# Mutating a nanobody against a bacterial cyclase

The target is a cyclase from an Acidimicrobiaceae bacterium, or possibly one domain of it: MVQRATQSIVVAAAPSAVYSVVVDFDRYCDWVSDLKRIEVIERDDDGRALEVAFRAAAFGRSTKYALRYDYSQAPESLSWHQTWGDVTETMNGSYRFTGSLEVTTIVTYDLEVALAVPVPQFIQARASSRIQRHALVELKTRVEALS

Starting nanobody, with both chains numbered sequentially: DVQLVESGGGLVQAGGSLRLSCAASGFDFDFRPMYWGRQAPGKGREWVSGIKPNGVPIAYASSVKGRFTISRDNAKNTLYLQMNNLKPEDTALYYCVKKRSGYSPPDLLSDEYNYWGQGTQVTVSS

Modelled complex:
């Protein structure tokens, strides 16, 4: 059962500053509090992280997954799909960065999640919504601390 | 220091079975996909199979589908290949393979982008 949701946050920084943090995967453990480990396991010909493996605290346990990134709409948007996961069957999503003249950015986060085991839909929706909001708040905090 | 050590090869008659093992060290095994490759006498290297970190097979070469089963035990840092219904054309040096970090094209054959072990010999007599 797939849960889709969209949330947004306003970040007091230019879209390029937000995008730079989002693609700086080597620094993720510095600011993503639920993330225990990250490894870029494949890069494209331009050196951008194409597939990234994560170990994180989520859904009440340690979970591992990998995401494959699509840069075709970068830097205005970055999307991904899950290539494997131990708890999730699907974890696909995107960020869109909409800004005005280097001052603020609206970060719109689309997330599509399906768990490997059946869970009541309202429980899954609440967990996904919390994960999504937490990620946006941490991104905002990180970007604004660097600016 | 990536180390990949294959074992379990040997001489077997056609129709027989063997189970290969690969002991891995020097990297986070349970984070990485792993692969088997082989090289038959007088031929180039070829890809055999791959497996995701969660134990789901990626794919099998068409020549081994239905006969070979890849698996892994992440607690033991070990990769396996169960080979059933072996044929003389399966005779080869079998290698455990890991992609290097960084730029990593889908080329599983070169040492530039991959770590290959020393290999274990499988010989299938008719």
């Amino acid at each position: 059962m797939v849960q889709r949701a969209t949330q947004s946050i306003v970040v007091a920084a230019a879209p390029s500053a937000v995008y730079s943090v989002v693609v700086d995967f080597d620094r993720y453990c510095d600011w993503v509090s639920d993330l225990k480990r990250i490894e870029v396991i494949e890069r494209d010909d331009d050196g951008r992280a194409l597939e990234v493996a994560f170990r994180a605290a989520a859904f009440g346990r340690s979970t591992k997954y990998a995401l494959r990134y699509d840069y075709s709409q970068a830097p205005e948007s970055l999307s991904w799909h899950q290539t494997w996961g131990d708890v999730t069957e699907t974890m696909n999503g995107s960020y869109r960065f909409t800004g005005s003249l280097e001052v603020t950015t609206i970060v719109t986060y689309d997330l599509e999640v399906a768990l490997a085991v059946p869970v009541p839909q309202f429980i899954q929706a609440r967990a996904s919504s919390r994960i999504q909001r937490h990620a946006l708040v941490e991104l905002k905090t990180r970007v604004e601390a660097l600016s | 220091d990536v180390q990949l050590v294959e074992s379990g090869g040997g001489l077997v008659q056609a129709g027989g079975s063997l189970r290969l093992s690969c002991a891995a060290s020097g990297f986070d095994f349970d984070f990485r996909p792993m692969y088997w490759g082989r090289q038959a006498p007088g031929k180039g290297r070829e890809w055999v199979s791959g497996i995701k970190p969660n134990g789901v097979p990626i794919a099998y070469a068409s020549s081994v589908k239905g006969r070979f089963t890849i698996s892994r035990d992440n607690a033991k840092n070990t990769l396996y290949l169960q080979m059933n219904n072996l044929k003389p054309e399966d005779t080869a040096l079998y290698y455990c393979v890991k992609k290097r970090s960084g730029y990593s094209p889908p080329d599983l054959l070169s040492d530039e982008y991959n770590y290959w072990g020393q290999g274990t010999q499988v010989t299938v007599s008719s």

Every structure and outcome here is predicted, and none comes from a measurement.

Mutant 1 is p.Phe31Trp + p.Lys52Thr + p.Tyr103Lys, with the starting nanobody as the parent (the best design so far). Binder Phe31 rests against target Arg37, Glu39, Ala53, Phe54, Arg55 and Lys64. Binder Lys52 hydrogen-bonds to the target's Thr83 backbone and touches Trp84, while binder Tyr103 meets target Asp44 and Asp45. The combination is predicted to weaken binding. No reliable binding pose emerges, and the three effects cannot be separated.

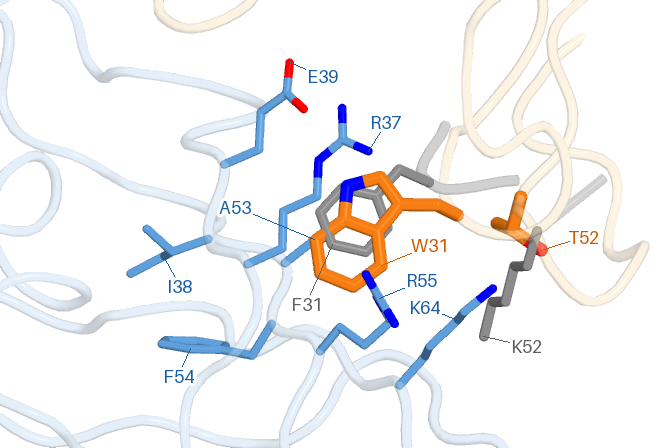
Binder p.Phe31Trp + p.Lys52Thr, with old side chains gray, new ones orange, and target residues including Arg37, Phe54 and Lys64 blue. Throughout, dashed lines are the polar contacts of just the one model drawn; the text follows the consensus of the predictions, so the two can differ.

Mutant 2, p.Tyr103Phe, removes the hydroxyl from the CDR3 ring that lies against target loop residues Asp44 and Asp45. It underperforms in silico. The nanobody can no longer be placed with confidence, perhaps because this acidic loop suits a ring with a polar tip.

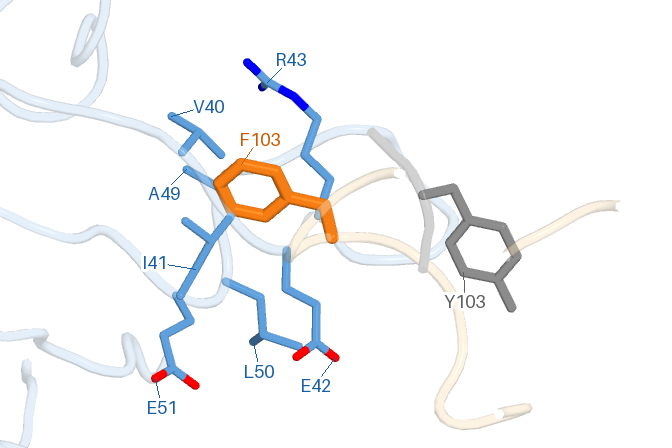
Binder p.Tyr103Phe overlaid on the parent's pose, with target Val40 to Arg43.

Mutant 3 combines p.Phe31Leu + p.Tyr103Trp + p.Ser104Leu. The old residues touch, respectively, the target's strands around Phe54, its Asp44 and Asp45, and its Glu42. The result is inferior by the score. Its pose is uncertain, so poor shape matching is only a guess.

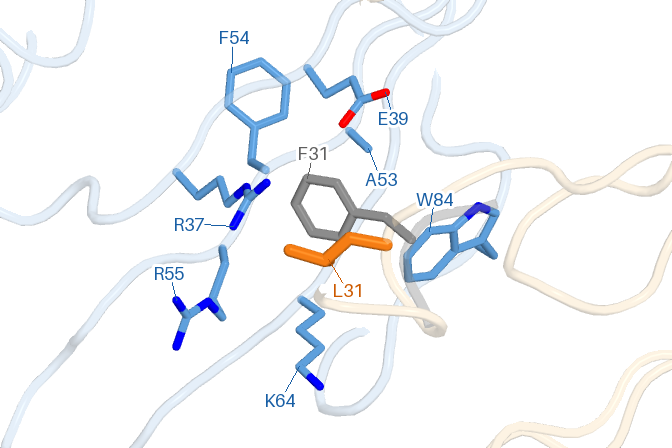
Binder p.Phe31Leu with target Arg37, Phe54, Arg55 and Lys64.

Mutant 4, p.Asp107Gly, changes a CDR3 residue with no persistent target contact. The mutation is predicted to be damaging. There is no dependable pose and contacts offer no explanation, although glycine could loosen the loop in this parent.

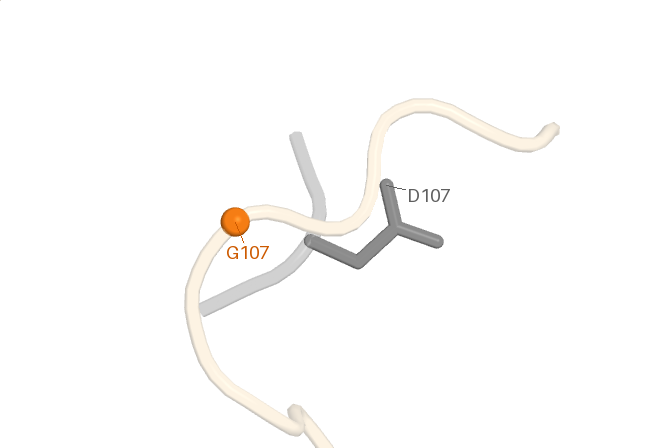
Binder p.Asp107Gly overlaid on the parent's pose, with no target residue close enough to draw.

Mutant 5, p.Tyr103Asn, swaps the ring beside target Asp44 and Asp45 for a small amide. Binding is predicted to weaken, and the complex is poorly defined. Read alongside mutant 2, this suggests that neither polarity nor a ring alone replaces tyrosine.

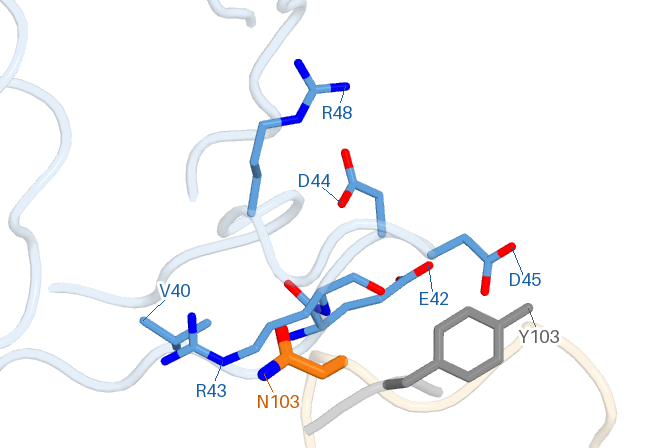
Binder p.Tyr103Asn overlaid on the parent's pose, with target Arg43, Asp44 and Asp45.

Mutant 6, p.Gly102Ser, adds a side chain where the binder's backbone hydrogen-bonds to that of target Arg43. It underperforms the parent in silico. No convincing pose remains; the pairing may need glycine's small size or unusual backbone angles.

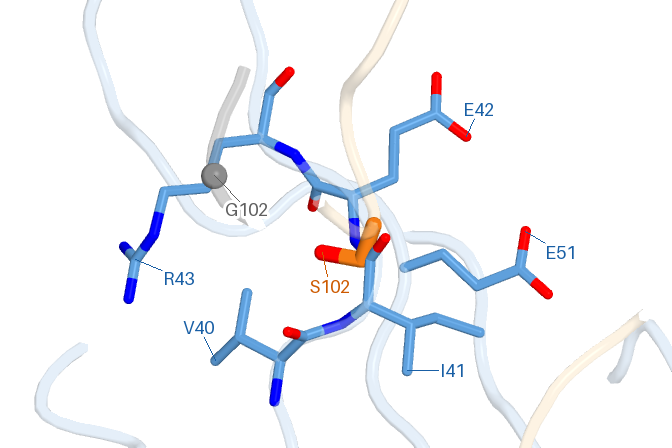
Binder p.Gly102Ser overlaid on the parent's pose, with target Val40 to Arg43.

Mutant 7, p.Phe31Glu, puts an acid in place of the CDR1 ring lying among target Arg37, Glu39, Arg55, Lys64 and their neighbours. By the score it is inferior, and its placement is unreliable. Despite the nearby positive charges, this patch may prefer a flat ring against the hydrocarbon stems of its long side chains.

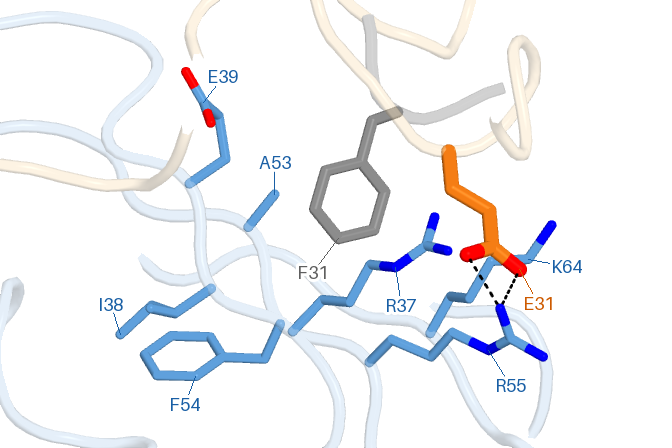
Binder p.Phe31Glu with target Arg37, Glu39, Arg55 and Lys64.

Mutant 8 is p.Asp30Asn + p.Phe31Met + p.Ser104Asp. Binder Asp30 forms a salt bridge with target Lys64, Phe31 covers the patch around target Phe54, and Ser104 touches target Glu42. The set is predicted to be damaging, and it yields no trustworthy pose. Losing the salt bridge, losing the ring or placing an acid beside Glu42 could each contribute.

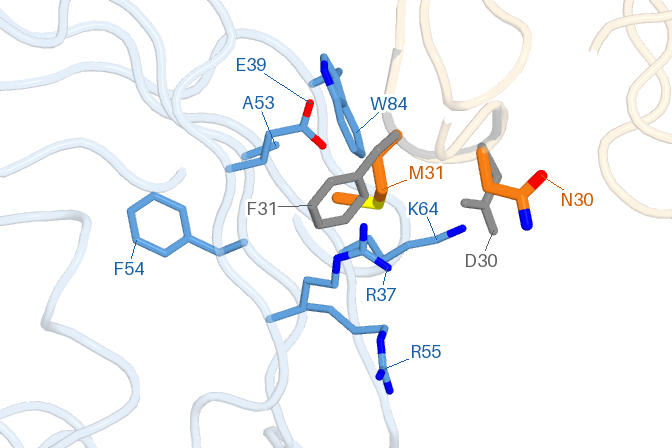
Binder p.Asp30Asn + p.Phe31Met overlaid on the parent's pose, with target Phe54, Arg55 and Lys64.

Mutant 9 is p.Asp28Tyr + p.Arg32Tyr + p.Asp107Gly. Binder Asp28 lies against target Arg37 in a salt bridge, Arg32 pairs with target Glu39 and touches Ile41, and binder Asp107 has no lasting contact. This mutant outperforms the parent in silico, and all three mutations are carried forward. Tyr28 now rests on Arg37 and Glu39, while Tyr32 hydrogen-bonds to Glu39 and lies against it and Ile41. Binder Tyr103 loses contact with target Asp45. Rings may cover this strand better than exposed salt bridges do, but no mutation can be credited individually, and p.Asp107Gly underperforms alone.

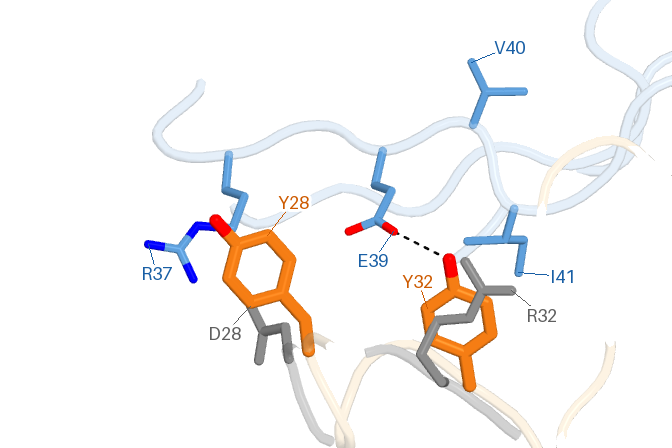
Binder p.Asp28Tyr + p.Arg32Tyr with target Arg37, Glu39 and Ile41.

Mutant 10, p.Leu108Asp, puts a charge at a hydrophobic CDR3 position with no stable target contact. It is predicted to strengthen binding greatly and becomes the parent. Asp108 makes no stable contact either, but binder Ser101 now touches target Ile41, and Tyr103 regains target Asp45. The effect is probably indirect, through the way CDR3 settles.

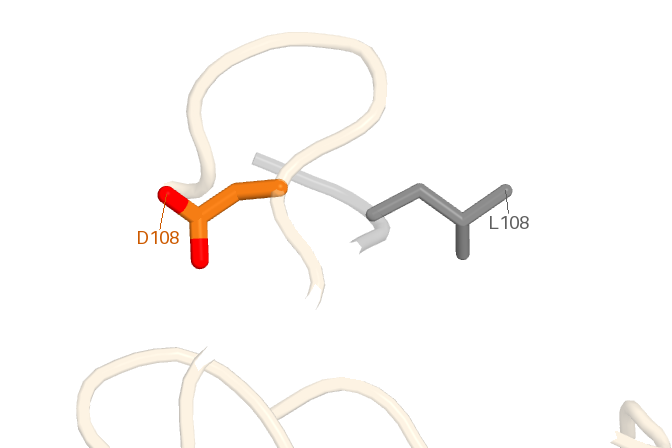
Binder p.Leu108Asp, with no target residue close enough to draw.

Mutant 11, p.Ser101Glu, replaces a serine that touches target Ile41 and makes backbone hydrogen bonds with Glu42 and Arg43. It is superior by the score and takes over as the parent. Of those contacts, Glu101 keeps only the bond to the Glu42 backbone, so they do not explain the gain.

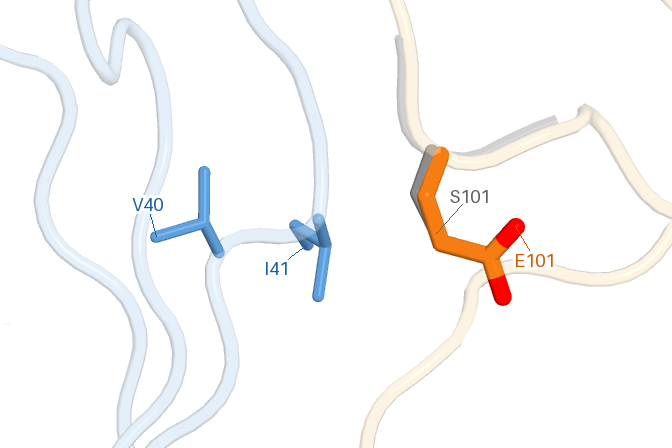
Binder p.Ser101Glu with target Val40 and Ile41.

Mutant 12 combines p.Phe31Tyr + p.Lys52Ser + p.Asn54Tyr. Binder Phe31 occupies its usual patch, now including target Ile38, while Lys52 and Asn54 in CDR2 hydrogen-bond to the target backbone at Thr83 and Gly85, respectively. The combination is predicted to be severely damaging. No credible pose is found; crowding at position 31 and loss of the CDR2 bonds are both plausible causes.

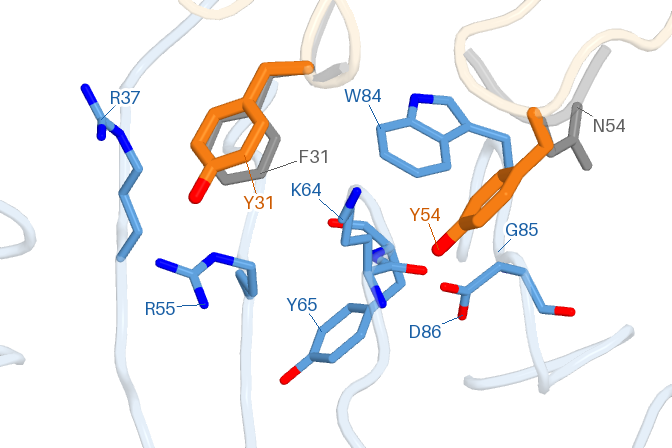
Binder p.Phe31Tyr + p.Asn54Tyr overlaid on the parent's pose, with target Arg55, Lys64, Trp84 and Gly85.

Mutant 13, p.Glu101His, changes the residue whose backbone pairs with target Glu42. It underperforms by a wide margin in silico. His101 loses that bond and only grazes target Val40 and Ile41. Binder Tyr32 gains packing against target Glu39, while Phe31 loses target Ile38. The bulky ring may pull CDR3 out of alignment with the target strand.

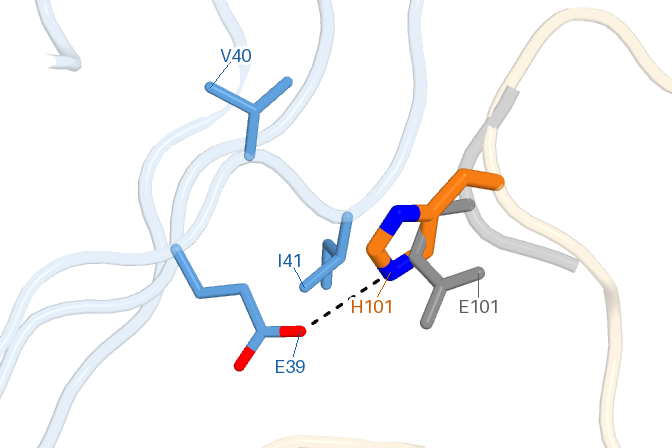
Binder p.Glu101His with target Glu39, Val40 and Ile41.

Mutant 14, p.Tyr32Phe, removes the hydroxyl from a residue that hydrogen-bonds to target Glu39 and rests on Ile41. Binding is predicted to weaken sharply. Phe32 keeps only the Ile41 contact, and hydrogen bonds also vanish from binder Tyr28, Asn54 and Glu101 to target Arg55, Gly85 and Glu42, respectively. The hydroxyl therefore seems to help position the whole interface.

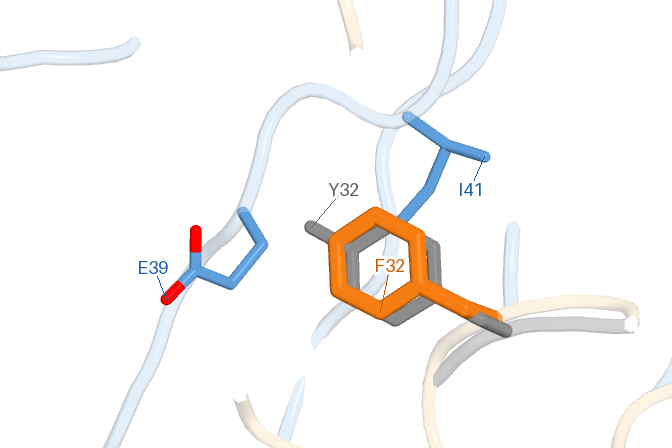
Binder p.Tyr32Phe with target Glu39 and Ile41.

Mutant 15 is p.Tyr28Ile + p.Asp30Glu + p.Glu101Val. Binder Tyr28 touches target Arg37 and hydrogen-bonds to Arg55, Asp30 forms a salt bridge with target Lys64, and Glu101 pairs with the target's Glu42 backbone. The mutant is inferior by the score. Ile28 touches Arg37 and Glu39, Glu30 forms salt bridges with Arg55 and Lys64, and Val101 meets target Ile41 and bonds to the Arg43 backbone. Binder Tyr32 gains packing against Glu39, while Phe31 loses target Ile38. The new contacts apparently fail to offset the losses, though no single mutation can be blamed.

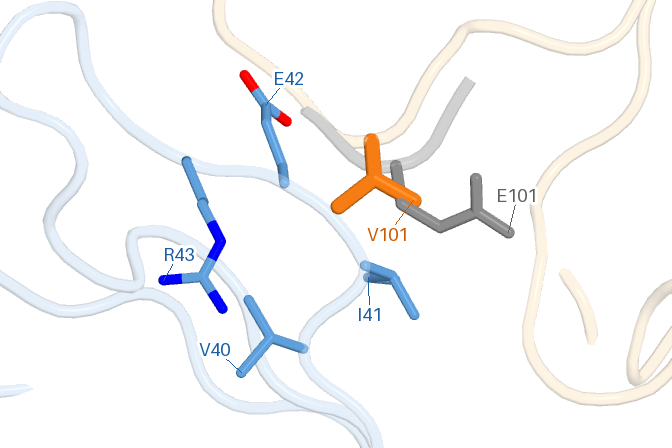
Binder p.Glu101Val with target Val40 to Arg43.

The best design is mutant 11, carrying p.Asp28Tyr + p.Arg32Tyr + p.Ser101Glu + p.Asp107Gly + p.Leu108Asp. Its interface is confidently modelled, and it far outperforms the starting nanobody in silico.

Final sequence: DVQLVESGGGLVQAGGSLRLSCAASGFYFDFYPMYWGRQAPGKGREWVSGIKPNGVPIAYASSVKGRFTISRDNAKNTLYLQMNNLKPEDTALYYCVKKREGYSPPGDLSDEYNYWGQGTQVTVSS

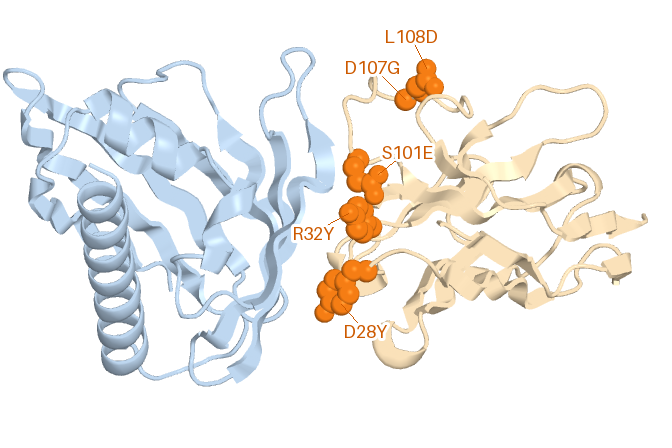
The whole final complex, with the target pale blue, the binder pale orange, and side chains that differ from the start as orange spheres.

Against this target, the predictions favor an aromatic CDR1 laid across charged strands. Binder Phe31 covers the patch around target Phe54, Tyr32 offers its hydroxyl to target Glu39, and Tyr28 meets target Arg37 and Arg55, while acidic Asp30 pairs with target Lys64. In CDR2, polar Lys52 and Asn54 reach the target backbone and Pro53 rests on target Trp84, although none of these is tested alone.

In CDR3, the predictions favor glutamate at 101, glycine at 102 and tyrosine at 103 beside the target's acidic loop, plus aspartate at 108, which probably acts through loop shape. They argue against removing the hydroxyl of binder Tyr32 or Tyr103, putting histidine at 101, or enlarging Gly102. They also favor keeping Phe31: every mutant that replaces it underperforms in silico, though only glutamate is tried in isolation.